The target is the putative HTH-type transcriptional regulator YbaQ from bacteria.

Target sequence: MTTIKWPHPGEVLLEDFLKPMAISQYRLAHEIGVVPRRINEIVKGQRAITADTALRLGIFFGTGAESWMNLQSDYELRQAKLKITKILSSIRTFDQIIA

Starting minibinder sequence: SSEILKGYLLAKLQLAFRSAYANYHMNGGKEDAGLDKKYEDFMKILDENADNFTDEELKDILKRGKEIVEQFKKLVEEYKKSQ

Structure prediction before any mutation:
């Protein structure tokens, strides 16, 4: 059975970028012009990567903003699906309503 | 190249890879156990060997990863055209 990990985007930022590149959260915050608390909350999984942050990270790391937004959106969808699966199963499609 | 540069290149590949896979699933990509396994196996190679790639192995893994990213992007485009 295949198991795929779906980390919070902040974990990706910390483990795949900051640590391997030896960049502190403080230095990142300074370089992209945000308060250090924003970076800290993101890496702890307590704050979403907003479009504003994604643009800043996209420039600094040369990755573009879309990559960060895709991770954030996918994470949010997966977490939401876990919480409201029963409600979602009761929603009819528009086609079902007008048939 | 320096250890920092290798880490940077791998970080960018991993993000592109995760992002492309996420985009595929968010845009109506069908469940495909073979594709899911291909993704998982490649990510495992990256995770387990990040500190150990020779220059030649790094070139190979970057090339292979880019090809897989493009495969996911192509599938997303094909799905969108069929809608």
């Amino acid at each position: 059975m295949t198991t795929i990990k779906w980390p919070h985007p902040g974990e990706v930022l910390l483990e795949d970028f900051l640590k391997p590149m030896a960049i502190s959260q403080y230095r990142l915050a300074h370089e992209i012009g945000v308060v250090p608390r924003r970076i800290n909350e993101i890496v702890k999984g307590q704050r979403a990567i907003t479009a504003d942050t994604a643009l800043r990270l996209g420039i600094f790391f040369g990755t573009g903003a879309e990559s960060w937004m895709n991770l954030q959106s996918d994470y949010e969808l997966r977490q939401a699906k876990l919480k409201i699966t029963k409600i979602l199963s009761s929603i009819r499609t528009f086609d079902q309503i007008i048939a | 190249s320096s250890e920092i540069l290798k880490g940077y290149l791998l970080a960018k590949l991993q993000l592109a890879f995760r992002s492309a896979y996420a985009n595929y699933h968010m845009n109506g990509g069908k469940e495909d156990a073979g594709l899911d396994k291909k993704y998982e196996d490649f990510m495992k190679i990256l995770d387990e060997n990040a500190d150990n790639f020779t220059d030649e192995e790094l070139k190979d893994i970057l090339k292979r990863g880019k090809e897989i990213v493009e495969q996911f992007k192509k599938l997303v485009e094909e799905y969108k055209k069929s809608q």

All structures and binding outcomes described here are computed predictions, not experimental measurements.

## Round 1

Ile4Arg and Arg18Asn, made together in the starting binder, are predicted to diminish binding sharply. In helix 1, binder Arg18 originally lies against target Pro7 and Leu71 and forms a salt bridge with target Asp16, while binder Ile4 only grazes target Pro20 and Met21. The variant cannot be placed reliably on the target, and the starting design remains the running best.

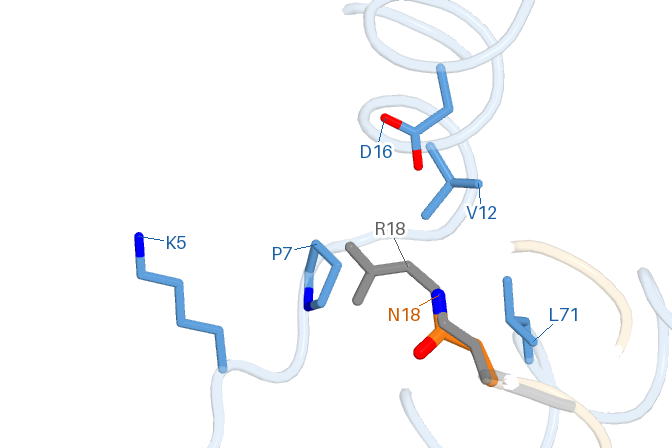
Arg18Asn overlaid on the earlier pose, with the old side chain in gray, the new in orange and target residues, including Pro7, Asp16 and Leu71, in blue. Only one of the repeated predictions is pictured each time, with dashes for its possible hydrogen bonds; a bond that most other predictions lack is treated as absent in the text.

## Round 2

With Lys37Glu and Glu40Tyr in helix 2, predicted affinity decreases. Binder Glu40 touches target Thr3 and Ile4, whereas the tyrosine keeps only Ile4, and position 37 makes no lasting contact in either form. Binder Tyr21 and Asp36 also lose target Ile4, though these losses need not be the cause. Neither substitution is kept.

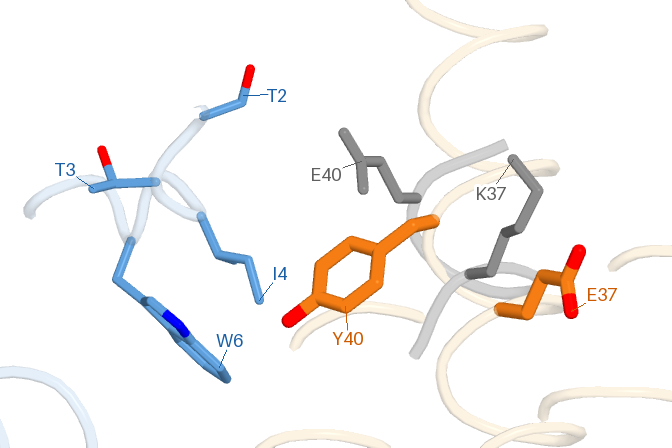
Glu40Tyr and Lys37Glu, with target Thr2, Thr3, Ile4 and Trp6.

## Round 3

The variant carrying Phe17Leu in helix 1 and Ala50Lys in a loop outperforms the running best in silico and replaces it. Neither position steadily contacts the target before or after, so the effect is presumably indirect. Binder Ala22 gains target Asn70, and binder His25 now hydrogen-bonds to target Asp74 and rests against Arg78. Binder Tyr21 and Asp36 again lose target Ile4, which suggests that those contacts are dispensable.

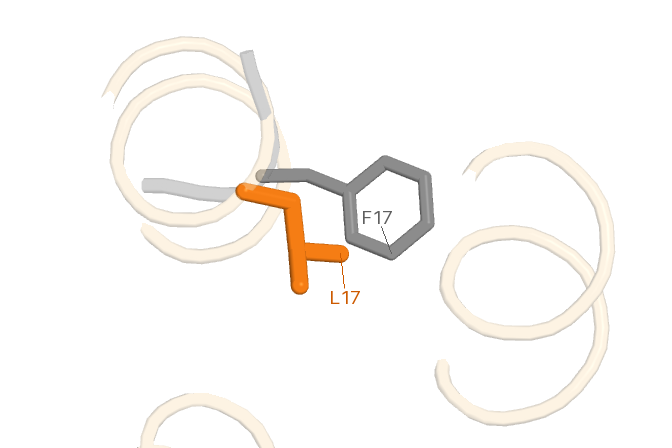
Phe17Leu, with no target residue near enough to be drawn.

## Round 4

The predicted effect of Met26His and Glu78Arg is strongly negative, and both are dropped. In helix 1, binder Met26 spans target Asn70, Ser73, Asp74 and Leu77, of which histidine keeps only Asp74 and Leu77. In helix 3, the arginine loses the glutamate's contact with target Met1. Binder His25 also parts from target Asp74 and Arg78, a disturbance that may matter more than the reduced reach of position 26.

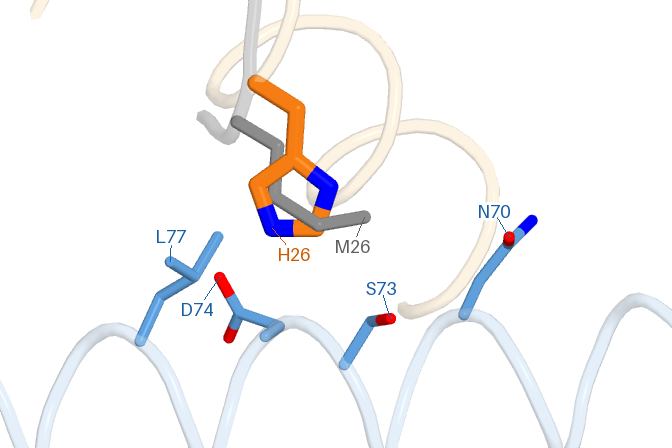
Met26His, with target Asn70, Ser73, Asp74 and Leu77.

## Round 5

Combining Leu15Val and Tyr21Ile in helix 1 gives a variant that is predicted to bind far worse and is set aside. Binder Leu15 sits in a largely hydrophobic pocket formed by target Phe17, Thr63, Ser67, Trp68 and Leu71, and the shorter valine no longer reaches Leu71. Binder position 21 keeps target Trp6, but the pose shifts and binder His25 loses target Asp74 and Arg78. An underfilled pocket is a plausible cause, although neither substitution is isolated.

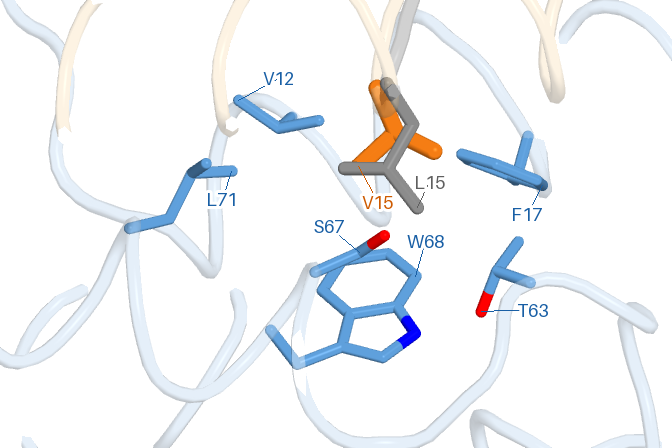
Leu15Val amid target Phe17, Thr63, Ser67, Trp68 and Leu71.

## Round 6

Ala11Trp with Arg18Val underperforms the running best in silico by a wide margin and is not retained. Beforehand, binder Ala11 in helix 1 faces target Phe17, and binder Arg18 touches target Val12 and Leu71 while pairing with Asp16. No dependable complex emerges afterward. Tryptophan may be too large for the alanine's space, or valine too short to replace the arginine's stem.

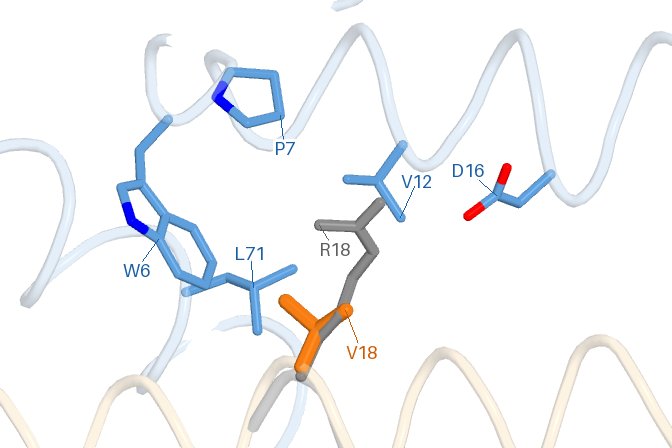
Arg18Val superimposed on the earlier pose, near target Val12, Asp16 and Leu71.

## Round 7

On its own, Tyr8Asn is predicted to diminish binding greatly, so the tyrosine stays. This helix 1 residue lies across target Met21 and Phe61 and hydrogen-bonds to the backbone of Phe61. With asparagine the binder's placement becomes uncertain, probably because a small polar side chain cannot cover this hydrophobic patch.

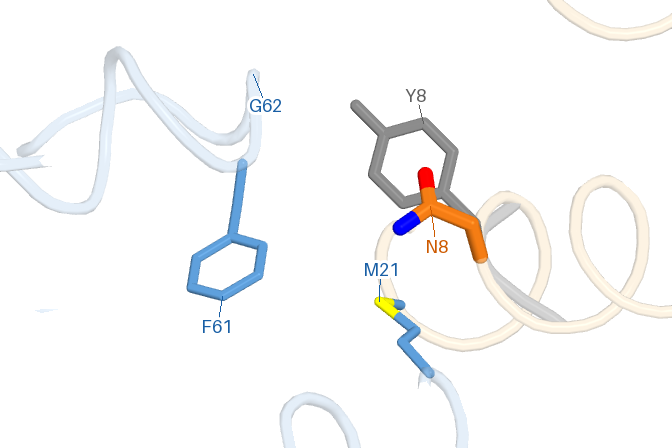
Tyr8Asn laid onto the earlier pose, with target Met21, Phe61 and Gly62.

## Round 8

When Leu15Arg is paired with Ala22Ser, predicted affinity decreases steeply, and the running best stands. Binder Leu15 fills the pocket around target Phe17 and Trp68, and binder Ala22 meets target Asn70 and Asp74, but the variant has no well-defined binding mode. Burying a charge among nonpolar side chains is the likelier problem, though serine may contribute.

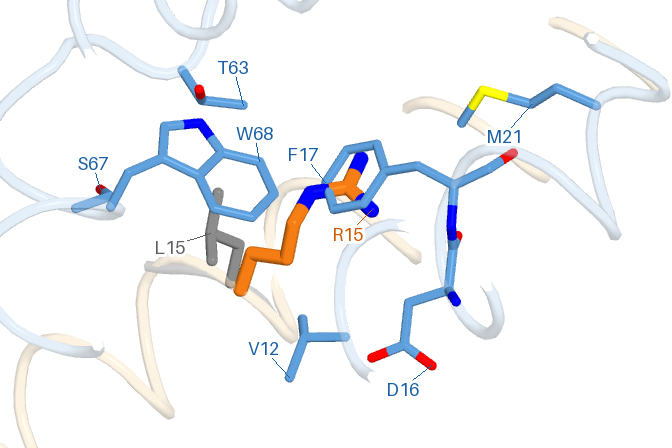
Leu15Arg overlaid on the earlier pose, among target Asp16, Phe17, Thr63, Ser67 and Trp68.

## Round 9

Lys12Ile and Ser19Lys, both in helix 1, have a large negative predicted effect and are discarded. Binder Lys12 hydrogen-bonds to the backbone of target Gly62, while binder Ser19 nestles against target Ser67 and hydrogen-bonds to Asn70. The variant's contacts cannot be assigned with confidence. Lysine may not fit where serine does, and isoleucine offers no side-chain hydrogen bond.

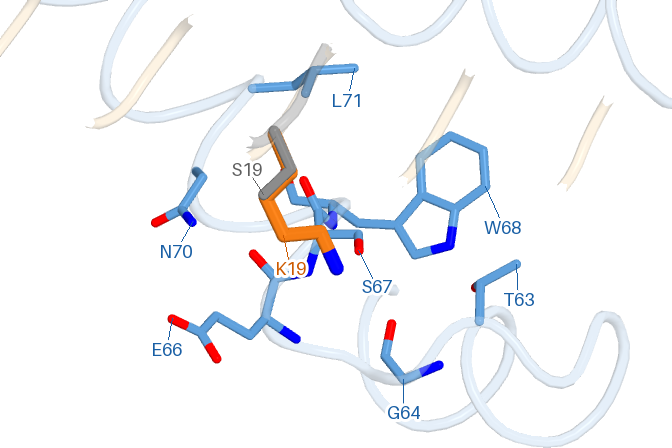
Ser19Lys superimposed on the earlier pose, with target Glu66, Ser67, Asn70 and Leu71.

## Round 10

With Leu15Trp alone, the binder is predicted to bind far worse, and leucine is retained. The leucine's fit among target Phe17, Trp68 and Leu71 gives way to an unreliable pose. Hydrophobicity alone appears insufficient here, as the indole ring probably overfills the pocket.

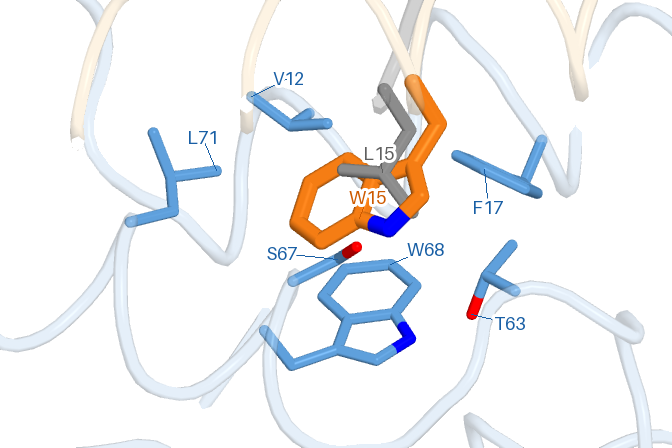
Leu15Trp, with target Phe17, Thr63, Ser67, Trp68 and Leu71.

## Round 11

Tyr8Trp together with His25Phe underperforms in silico, leaving the running best unchanged. The tryptophan preserves the contact with target Met21 and the hydrogen bond to the backbone of target Phe61, but loses the packing against Phe61. The new phenylalanine still touches target Arg78 but cannot make histidine's hydrogen bond to target Asp74. Either loss could account for the decline.

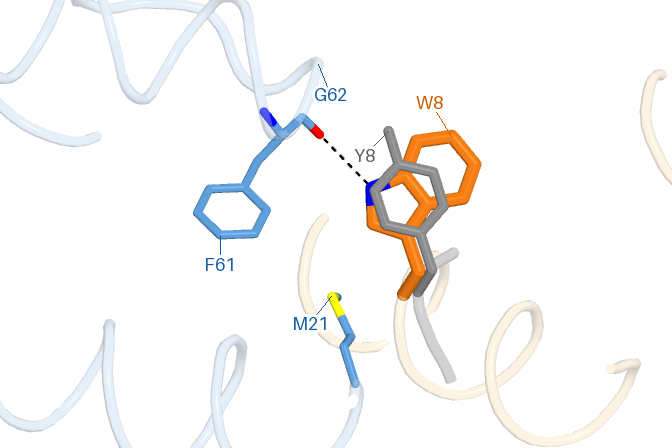
Tyr8Trp beside target Met21, Phe61 and Gly62.

## Round 12

Gly7Ala and Asp36Glu are predicted to boost binding, and both enter the running best. In helix 1, binder Gly7 only brushes target Met21, whereas alanine sets its methyl group against target Pro20. Position 36, in helix 2, has no persistent target contact with either residue. The added nonpolar contact and alanine's preference for helices could explain the gain, but the two substitutions are not tested separately.

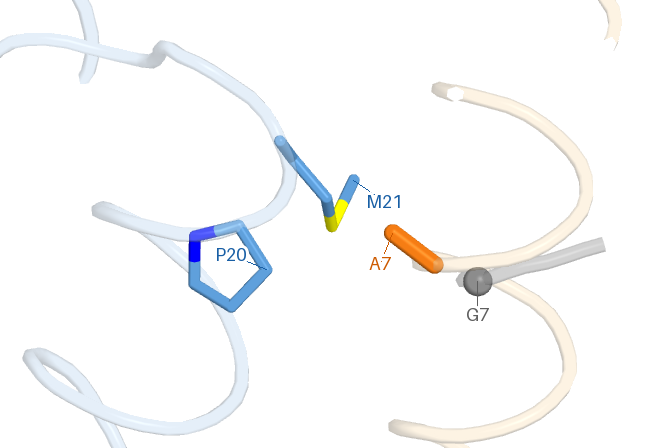
Gly7Ala, with target Pro20 and Met21.

## Round 13

Arg18Met and Glu78Tyr leave predicted affinity essentially unchanged and are not carried forward. Methionine gives up the salt bridge to target Asp16 but keeps target Val12 and Leu71 and adds Trp6 and Pro7. Binder Gln14 also loses a hydrogen bond to target Asp16, and binder position 78, previously free, just skims target Thr2. Nonpolar packing seems able to compensate for the lost polar contacts.

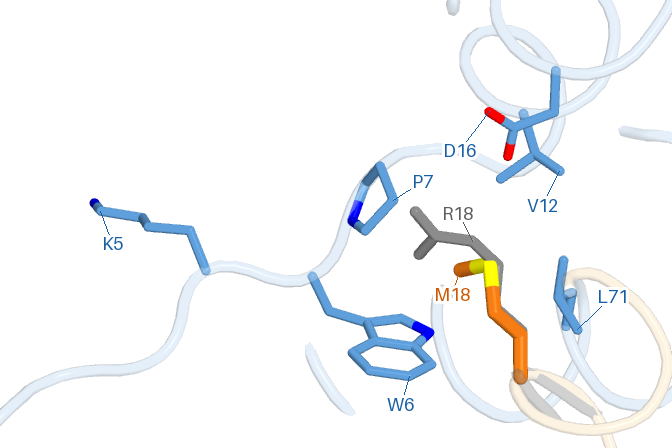
Arg18Met amid target Trp6, Pro7, Val12, Asp16 and Leu71.

## Round 14

For Arg18Tyr with Ala22Phe, the predicted effect is strongly negative, and neither is adopted. The tyrosine touches target Pro7 and Leu71 but lacks arginine's contacts with Val12 and Asp16. The phenylalanine keeps target Asn70 and Asp74 and trades Trp6 for Ser73. Nearby, binder His25 loses target Asp74 and Arg78, and binder Met26 loses target Asn70, suggesting that added bulk pushes this part of helix 1 away.

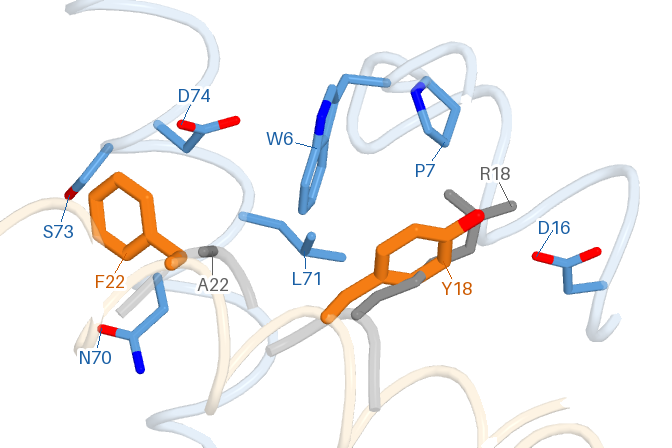
Arg18Tyr and Ala22Phe, with target Pro7, Asp16, Asn70, Leu71, Ser73 and Asp74.

## Round 15

A variant with Ser19Gln and Met26Leu is predicted to bind much worse and is dropped. Glutamine keeps serine's hydrogen bond to target Asn70 and adds one to the backbone of target Ser67, while leucine retains only a faint contact with target Leu77. Binder Ala22 loses target Asn70, and binder His25 loses its hydrogen bond to target Asp74. The longer residue at position 19 may hold the helices apart, although the leucine could share responsibility.

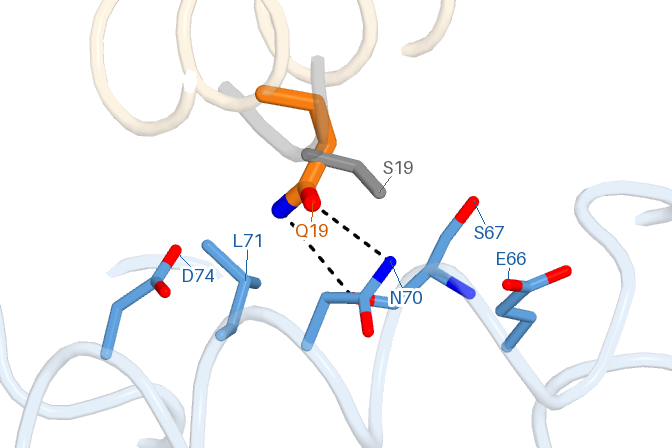
Ser19Gln near target Ser67, Asn70 and Leu71.

## Round 16

Met26Val performs about as well in silico as the running best, which keeps its methionine. Valine touches target Asp74 but gives up Asn70, Ser73 and Leu77. Elsewhere, binder Lys12 gains target Thr63, binder Glu40 forms a salt bridge with target Lys5, and binder Asp47 reaches target Met1. Methionine's broad coverage therefore appears either nonessential or offset by these gains.

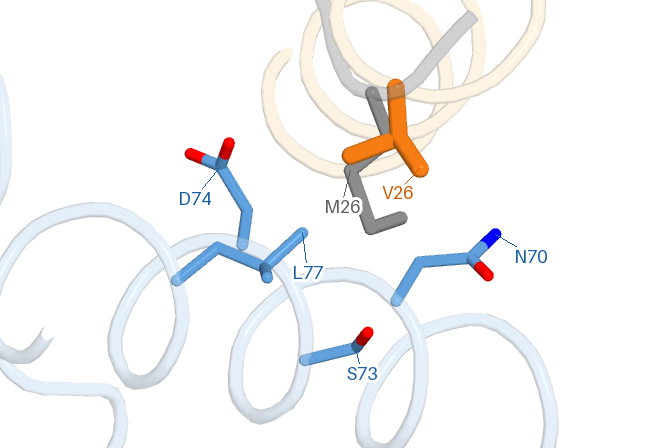
Met26Val, with target Asn70, Ser73, Asp74 and Leu77.

## Round 17

After Arg18Phe and Ser19Leu, predicted affinity decreases sharply, and the pair is discarded. The phenylalanine covers target Ile4, Trp6, Pro7 and Leu71 without the salt bridge, and the leucine meets target Ser67, Asn70 and Leu71 without serine's hydrogen bond. Binder Leu15 loses target Trp68, binder Ala22 loses target Asn70, and binder His25 no longer hydrogen-bonds to target Asp74. The bulky pair seems to gain local packing by unseating its neighbors.

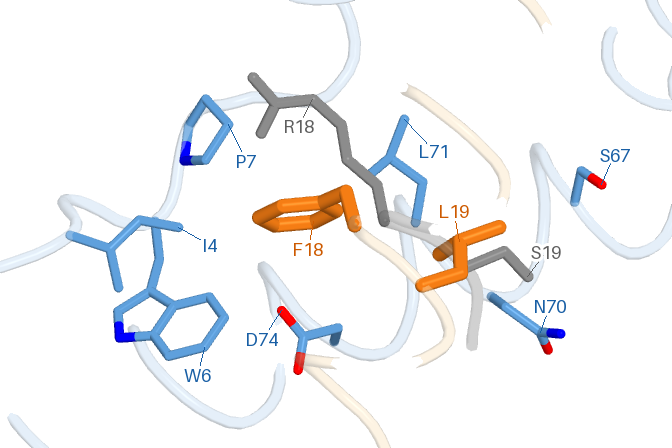
Arg18Phe and Ser19Leu, with target Trp6, Pro7, Ser67, Asn70 and Leu71.

## Round 18

The single substitution Ser2Lys is predicted to boost binding and joins the running best. Neither residue, at the start of helix 1, holds a stable target contact. Binder Lys12 gains target Thr63, and binder Met43 and Asp47 gain target Met1, while binder Gln14 loses its hydrogen bond to target Asp16. The contacts do not reveal how the lysine brings this about.

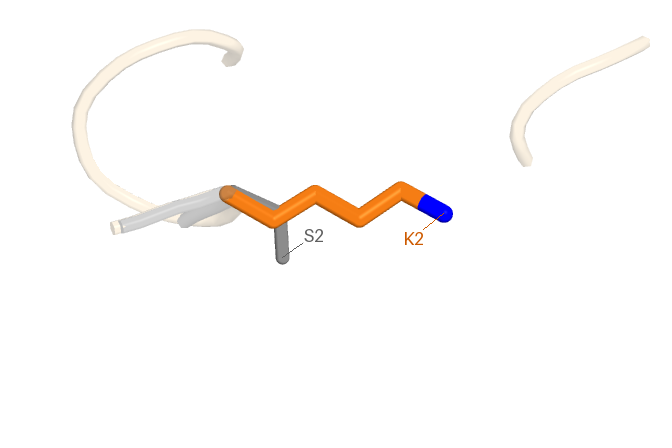
Ser2Lys, with no target residue close enough to appear.

## Round 19

Together, Ala11Phe and Asp47Phe are predicted to diminish binding severely, and neither is kept. Binder Ala11 abuts target Phe17, and binder Asp47 in helix 2 touches target Met1, but the variant yields no trustworthy arrangement. As in round 6, an aromatic ring at position 11 may cause crowding, though both rounds include a second substitution.

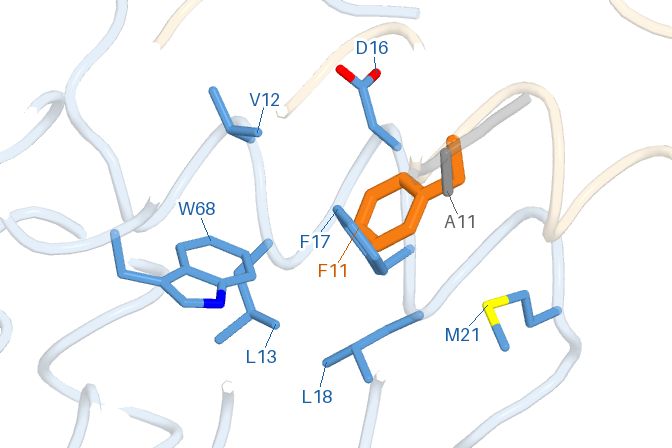
Ala11Phe laid onto the earlier pose, near target Asp16, Phe17 and Met21.

## The resulting design

The best design overall is that of round 18, which carries Ser2Lys, Gly7Ala, Phe17Leu, Asp36Glu and Ala50Lys. It is predicted to bind far better than the starting design, with a confidently modelled interface.

Final sequence: SKEILKAYLLAKLQLALRSAYANYHMNGGKEDAGLEKKYEDFMKILDENKDNFTDEELKDILKRGKEIVEQFKKLVEEYKKSQ

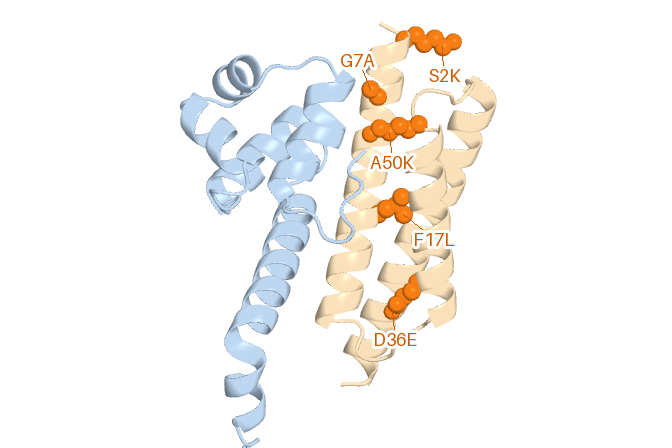
The whole final complex, with the target in pale blue, the binder in pale orange and side chains that differ from the start as orange spheres.

The predictions favor an interface carried by binder helix 1. The clearest preferences, supported by single substitutions, are for Tyr8 over target Met21 and Phe61, and for Leu15 in the pocket lined by target Phe17, Trp68 and Leu71. Paired substitutions point to small binder residues where the surfaces come close: Ala7 at target Pro20, Ala11 at target Phe17, and Ser19 and Ala22 near target Asn70. They also favor preserving the hydrogen bond from binder His25 to target Asp74.

Binder position 18 appears to suit a long, flexible side chain, either arginine pairing with target Asp16 or methionine packing nearby, and position 26 accepts methionine or valine. Positions away from the target can also raise predicted affinity. The predictions disfavor a small polar residue at position 8, a shorter, bulkier or charged residue at 15, and, on paired evidence only, short or aromatic residues at 18 and larger ones at 11, 19 and 22.